Mutating a nanobody against a Streptomyces thioesterase

The target was a thioesterase II family protein from Streptomyces, possibly a single domain of it: MTRYLRRGGPRHDGRLRMFCFPYAGGGASAYAGWQRWLGTGIEVLPVQLPGREGRMTEPRFTDLPALVADLDRELGEELDHPHVLFGHSMGALIAFALAQHRRARGERLPLALLLGAHHGRGHV

The starting nanobody was: QVQLVESGGGLVQAGGSLRLSCAASGYIGSILAMGWFRQAPGKEREGVAAMFLSVGFPLYADSVKGRFTISRDKGKNTVYLQMDSLKPEDTATYYCAALFESGGDGFKPQWGQGTQVTVSS

The predicted pose of the binder on its target:
Amino acid sequence: MTRYLRRGGPRHDGRLRMFCFPYAGGGASAYAGWQRWLGTGIEVLPVQLPGREGRMTEPRFTDLPALVADLDRELGEELDHPHVLFGHSMGALIAFALAQHRRARGERLPLALLLGAHHGRGHV
Amino acid sequence: QVQLVESGGGLVQAGGSLRLSCAASGYIGSILAMGWFRQAPGKEREGVAAMFLSVGFPLYADSVKGRFTISRDKGKNTVYLQMDSLKPEDTATYYCAALFESGGDGFKPQWGQGTQVTVSS
């Protein structure tokens, strides 16, 4: 059981998995209620990062490649199942970098990257 | 004030088709996903289809897979539900739902008022 996932997931029931990465200033709790909203066809797995919420006493990663390598090490077994990665803002950067890291290593890739809108800069 | 406007419901014979649409307006920020739920009398509301708009990634309930297709207009916050090979069991009120970005406070779902779909045998 990794500290990147909350207790009780994944359920190993054959469902597609959605790993959801928090945005800057947020945590896994930003995804509370998403499982109910998205229904039973997909398992929603909010990711808890060091330095946030229940991991507040752990230092934050300041180096994206280092965070991504740690995610791959700790979540790799769970990512070897059909999945998608969701991220908004900072979470989108993490999701993208994790997919690229796994691609470079010949590991299972997500079926899709579900990347949220820009920080509003795309509207200027 | 966020508004979700559904249309396209109605009465249809089994085996027929309907196309639902939902347009979102009056929001601040971005919509991450839009989808459809349904509720038949005496039953719980269930998810039917959803789409994450950034890449057009669809999700379907097993009961409608292969019969229903969710789609969108690129550049608009409008989604459609093409409902083919309709069965009496598809009779329900169909609700549009959208997941809105709330300015760093997380993500907030919003619901439409619903449109009736009735499939007669």

The target's site was largely hydrophobic. It included helix residues Y31, W34, W37 and L38, strand residues M18, V84, F86, H88, A112 and L114, and loop residues L16 and Y23. All structures and verdicts on binding came from computed predictions, not measurements.

Round 1 tried G to A at position 106 in CDR3, where the glycine backbone hydrogen-bonded to target Y23. Predicted affinity was about the same, and glycine stayed. Alanine made no steady contact, suggesting that the bond contributed little.

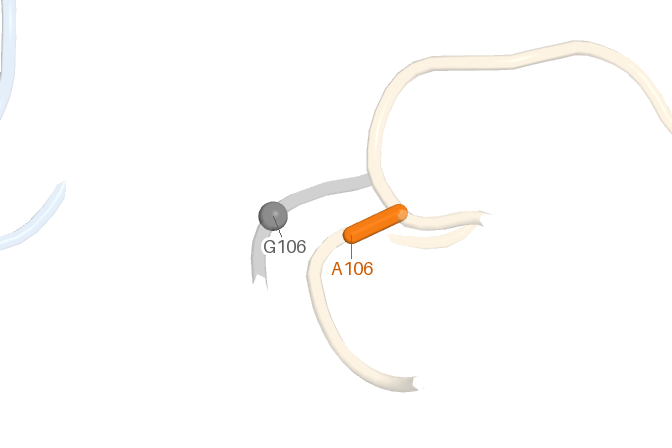
G to A at position 106, with the old binder overlaid on the new pose (old side chains gray, new orange, target residues blue, though none is near enough here). Here and below, any dashes link polar atoms that lie close in one sampled model; the discussion ignores those that don't recur across predictions.

Round 2 made F to L at position 52 in CDR2, whose ring lay against target M18, W34, L38, F86 and L114. Predicted affinity was far lower. No reliable pose emerged, perhaps because leucine could not fill that broad patch.

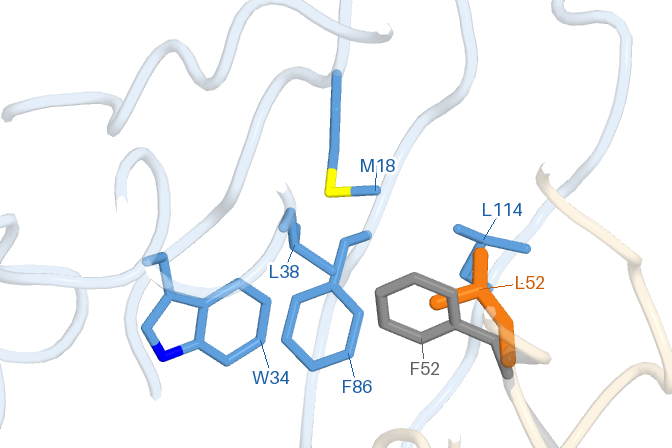
F to L at position 52, overlaid on the earlier pose, with target M18, W34, L38, F86 and L114.

Round 3 replaced the same ring with F to V at position 52. The result was much lower predicted affinity. The binding pose was uncertain, and valine, smaller still, presumably left a gap.

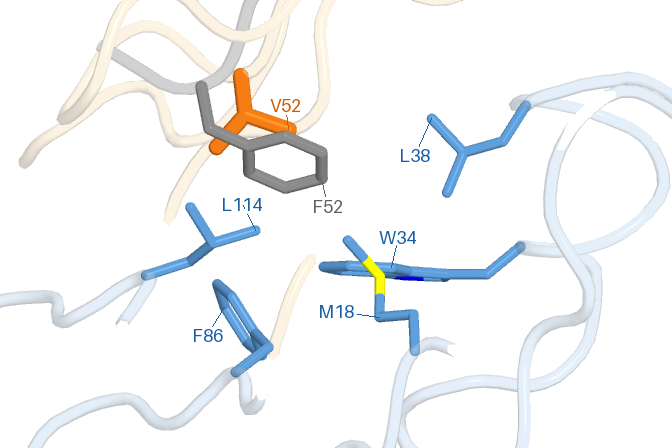
F to V at position 52, with target M18, W34, L38, F86 and L114.

Round 4 tried F to W at position 57, a CDR2 ring resting on target L16, V84, A112 and L114. Predicted affinity fell sharply. The nanobody could not be placed reliably; the indole may have been too bulky.

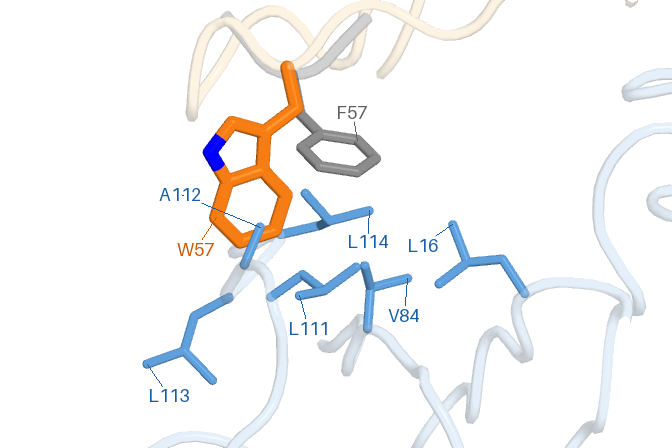
F to W at position 57, overlaid on the earlier pose, with target L16, V84 and L111 through L114.

Round 5 altered that ring with F to Y at position 57. Predicted affinity was lower. Tyrosine kept only target L16, and binder F107 lost target Y23. The hydroxyl probably suited this nonpolar surface poorly.

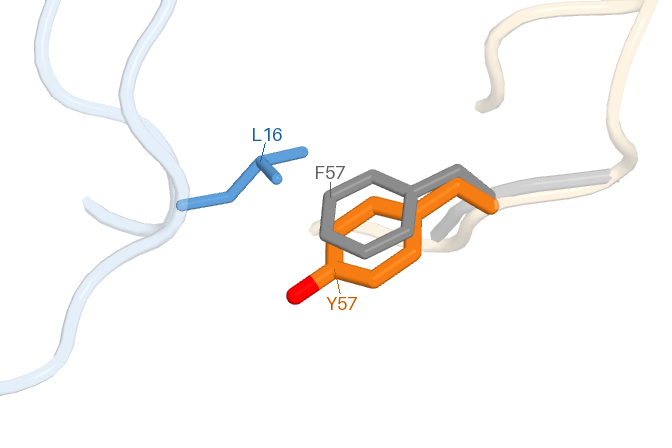
F to Y at position 57, with target L16 and the old binder overlaid on the new pose.

Round 6 made P to S at position 109 in CDR3, where proline grazed target W37. Predicted affinity was far higher, and the mutation was kept. Serine also just grazed W37, while binder L59 gained target L38 and binder F107 gained target A30. The local contact did not explain the gain; removing proline's backbone constraint may have let the loop settle.

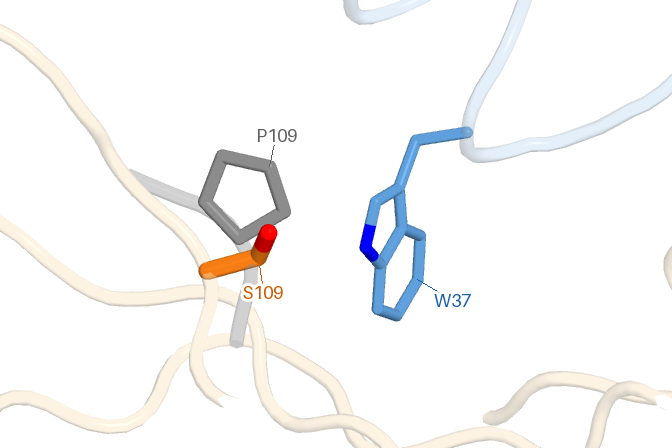
P to S at position 109, with target W37.

Round 7 tried Y to I at position 27, a CDR1 residue without lasting target contact. Predicted affinity hardly moved, so tyrosine stayed. Isoleucine was equally uninvolved, and the bond from binder G106 to target Y23 vanished, again at no evident cost.

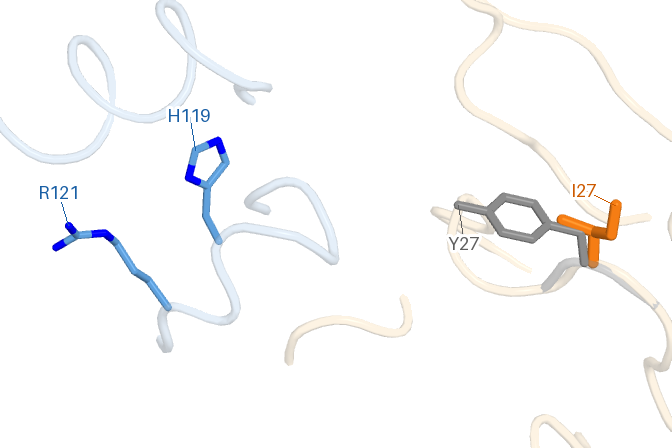
Y to I at position 27, with target H119 and R121.

Round 8 combined A to I at position 33, L to K at position 99 and S to D at position 109. Alanine had touched target W37, leucine W34 and W37, and serine W37 faintly. With higher predicted affinity, this became the best design so far. Isoleucine reached target W34, W37 and L38, while lysine and aspartate kept their predecessors' contacts. Binder L32 lost target F86, and binder F52 lost target W34. Isoleucine's added bulk may have helped, but no mutation was isolated.

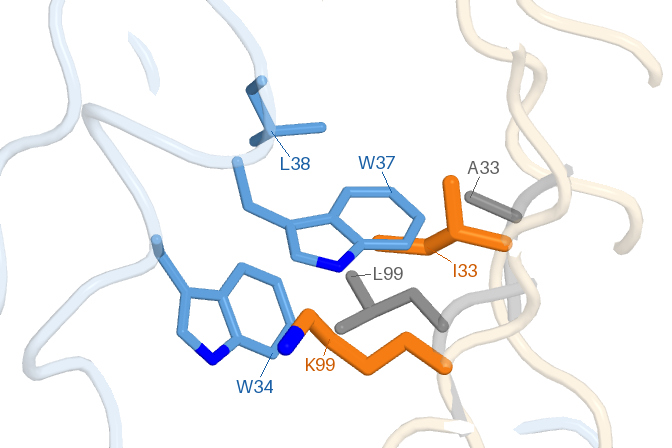
L to K at position 99 and A to I at position 33, with target W34, W37 and L38.

Round 9 made S to V at position 30, F to Q at position 52 and F to L at position 107. Serine had brushed target A117, binder F52 had covered target M18, L38, F86 and L114, and binder F107 had met target A30, Y31, W34, F86 and H88. Predicted affinity dropped steeply. No dependable pose remained, plausibly because both rings were gone.

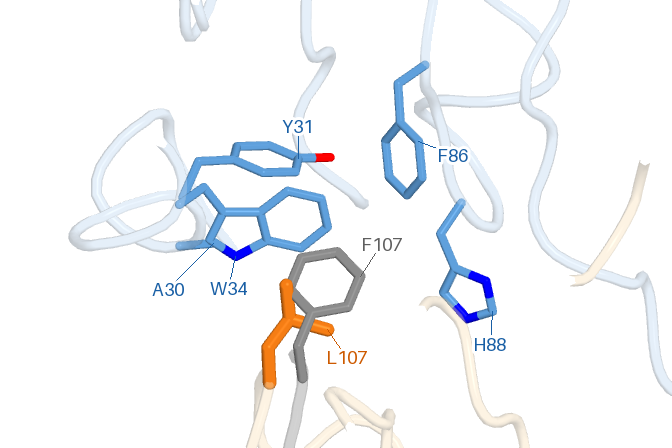
F to L at position 107, with target A30, Y31, W34, F86 and H88.

Round 10 joined I to L at position 31, K to L at position 99 and F to N at position 107. Isoleucine had lacked steady contact, lysine had lain on target W34 and W37, and phenylalanine had occupied the aromatic cluster just described. Predicted affinity came out far lower. Contacts at binder positions 31 and 99 were unchanged, but asparagine held only target W34, making the missing ring the likeliest cause.

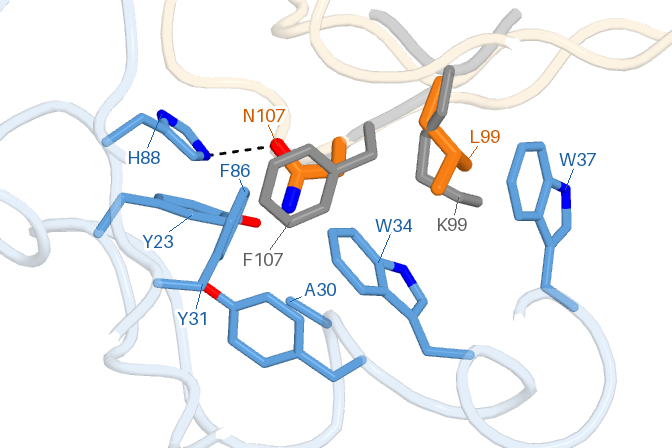
F to N at position 107 and K to L at position 99, with target residues including Y31, W34, W37 and F86.

Round 11 tried F to G at position 52, D to R at position 105 and D to E at position 109. The ring had filled its hydrophobic patch, and the aspartates had skimmed target Y23 and W37, respectively. Predicted affinity was much lower. The pose shifted, glycine scarcely reached target L114, and binder F57 lost that residue. Arginine still skimmed Y23 and glutamate leaned on W37, but new contacts apparently could not replace the ring.

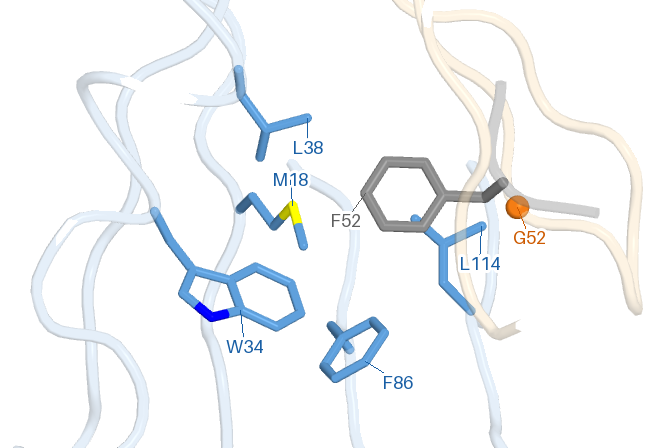
F to G at position 52, with target M18, W34, L38, F86 and L114.

Round 12 combined G to W at position 29, S to D at position 30 and F to Y at position 52. Glycine had made no steady contact, serine had brushed target A117, and phenylalanine had sat in its usual patch. A large fall in predicted affinity followed. Neither new CDR1 residue engaged, and tyrosine kept target M18, F86 and L114 but lost L38. Burying a hydroxyl may have been costly, though the other mutations could have contributed.

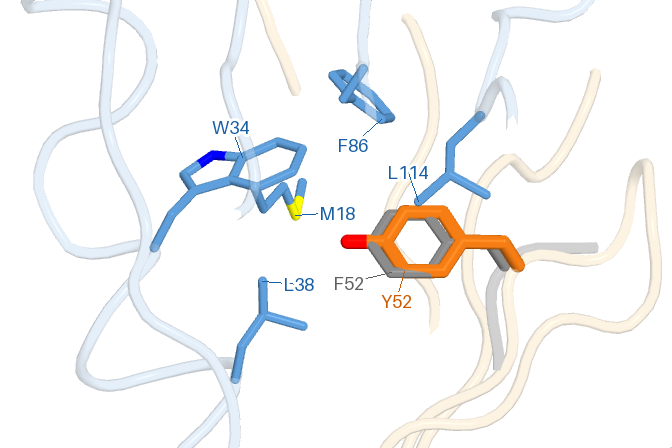
F to Y at position 52, with target M18, W34, L38, F86 and L114.

Round 13 made E to F at position 101 in CDR3, where glutamate touched and hydrogen-bonded to target H88. Predicted affinity was higher, and the mutation was carried forward. The new ring met target Y23 and H88, and binder F107 regained Y23 as binder G106 lost its bond there. Aromatic packing seemingly outweighed the hydrogen bonds.

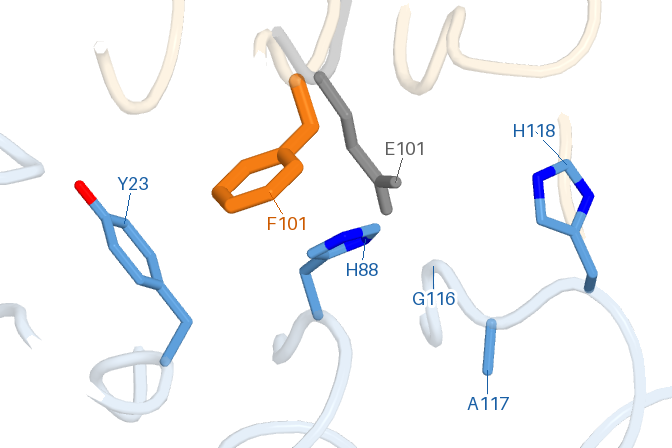
E to F at position 101, with target Y23, H88 and G116 through H118.

Round 14 repeated F to L at position 52, where the ring still covered target M18, L38, F86 and L114. Predicted affinity was far lower than for the best design so far. Leucine held only L114, and binder F57 lost target V84, A112 and L114, suggesting that the CDR2 rings supported each other. A new hydrogen bond from binder D109 to target W37 did not compensate.

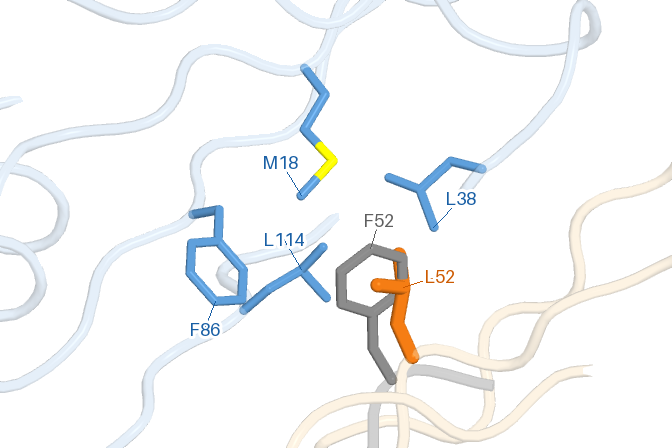
F to L at position 52, with target M18, L38, F86 and L114.

Round 15 tried G to V at position 29, F to V at position 52 and F to L at position 57. Glycine had grazed target H118, and the rings had covered patches meeting at target L114. Predicted affinity was lower. Binder V29 made no steady contact, V52 kept only target L114, and binder L57 merely brushed it. Reduced packing probably hurt, though the contacts did not explain why the drop was milder than in round 14.

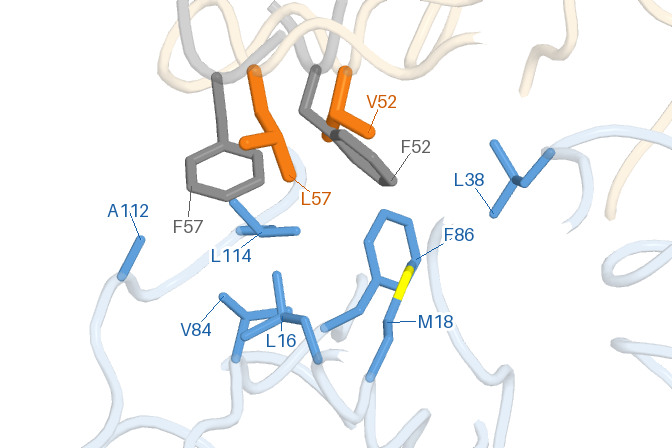
F to V at position 52 and F to L at position 57, with target residues including L16, M18, F86 and L114.

Round 16 made A to W at position 97, where alanine sat against target W37. This lowered predicted affinity greatly. The new tryptophan and binder W111 contacted target W37, but binder I33 and K99 lost it, as though crowded out.

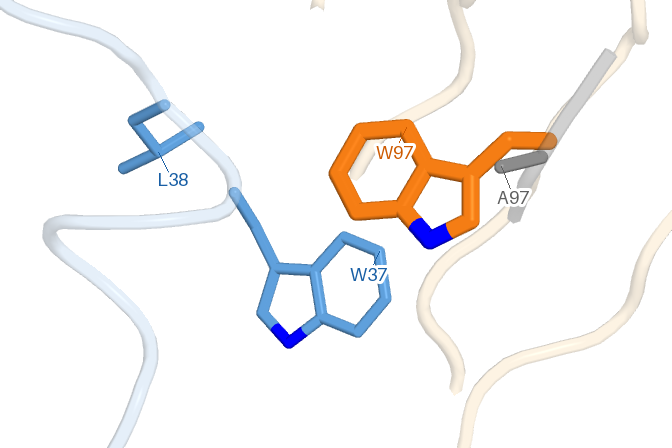
A to W at position 97, with target W37 and L38.

Round 17 combined I to A at position 33, F to E at position 101 and D to P at position 109. Isoleucine had touched target W34 and W37, phenylalanine Y23 and H88, and aspartate W37. Predicted affinity was far lower. In a shifted pose, alanine kept only W37 and proline grazed it, while glutamate met target H88, G116 and A117, bonding to the A117 backbone. Only binder K99 still differed from the start, so it seemed insufficient alone.

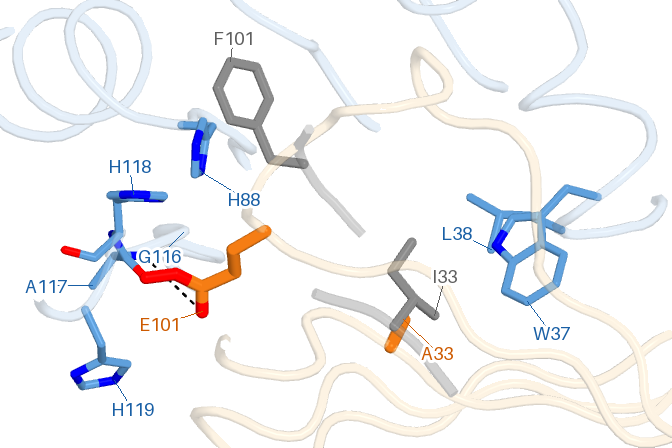
F to E at position 101 and I to A at position 33, with target W37, L38, H88 and G116 through H119.

Round 18 tried F to L at position 101, whose ring touched target Y23 and H88. Predicted affinity went down. Leucine retained only H88, probably lacking the ring's reach and flat face.

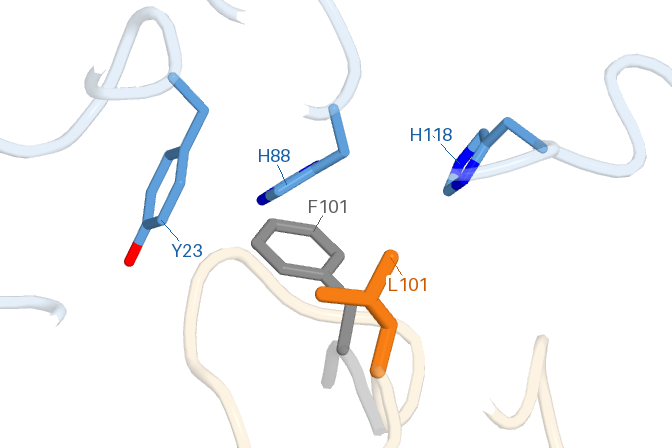
F to L at position 101, with target Y23, H88 and H118.

The best design overall came from round 13, carrying I33, K99, F101 and D109, with a confidently modelled interface and far higher predicted affinity than the start: QVQLVESGGGLVQAGGSLRLSCAASGYIGSILIMGWFRQAPGKEREGVAAMFLSVGFPLYADSVKGRFTISRDKGKNTVYLQMDSLKPEDTATYYCAAKFFSGGDGFKDQWGQGTQVTVSS

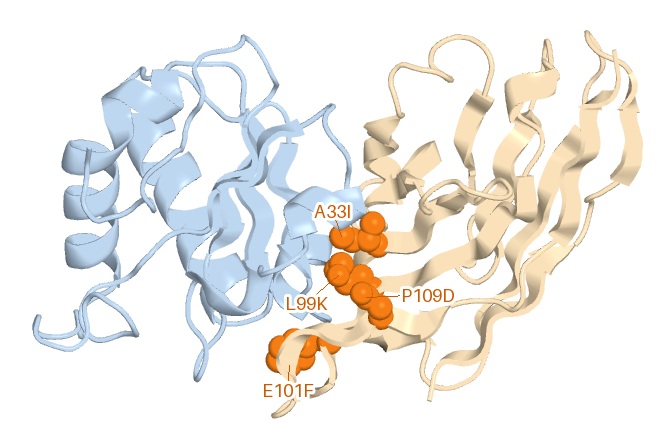
The final complex, with the target pale blue, the binder pale orange and side chains changed from the start as orange spheres.

For this target, the predictions favored phenylalanine at binder positions 52 and 57, over the hydrophobic surface around target L114, and at 101 and probably 107, among target Y23, H88 and neighboring aromatics. Around target W37, they favored a small residue at binder position 97, no proline at 109, and I33, K99 and D109 as a set. A modelled salt bridge from binder E44 to target R36 and a hydrogen bond from binder S54 to the target L115 backbone went untested. The predictions argued against shrinking the interface rings, adding hydroxyls to those in CDR2, or placing tryptophan at binder position 57 or 97.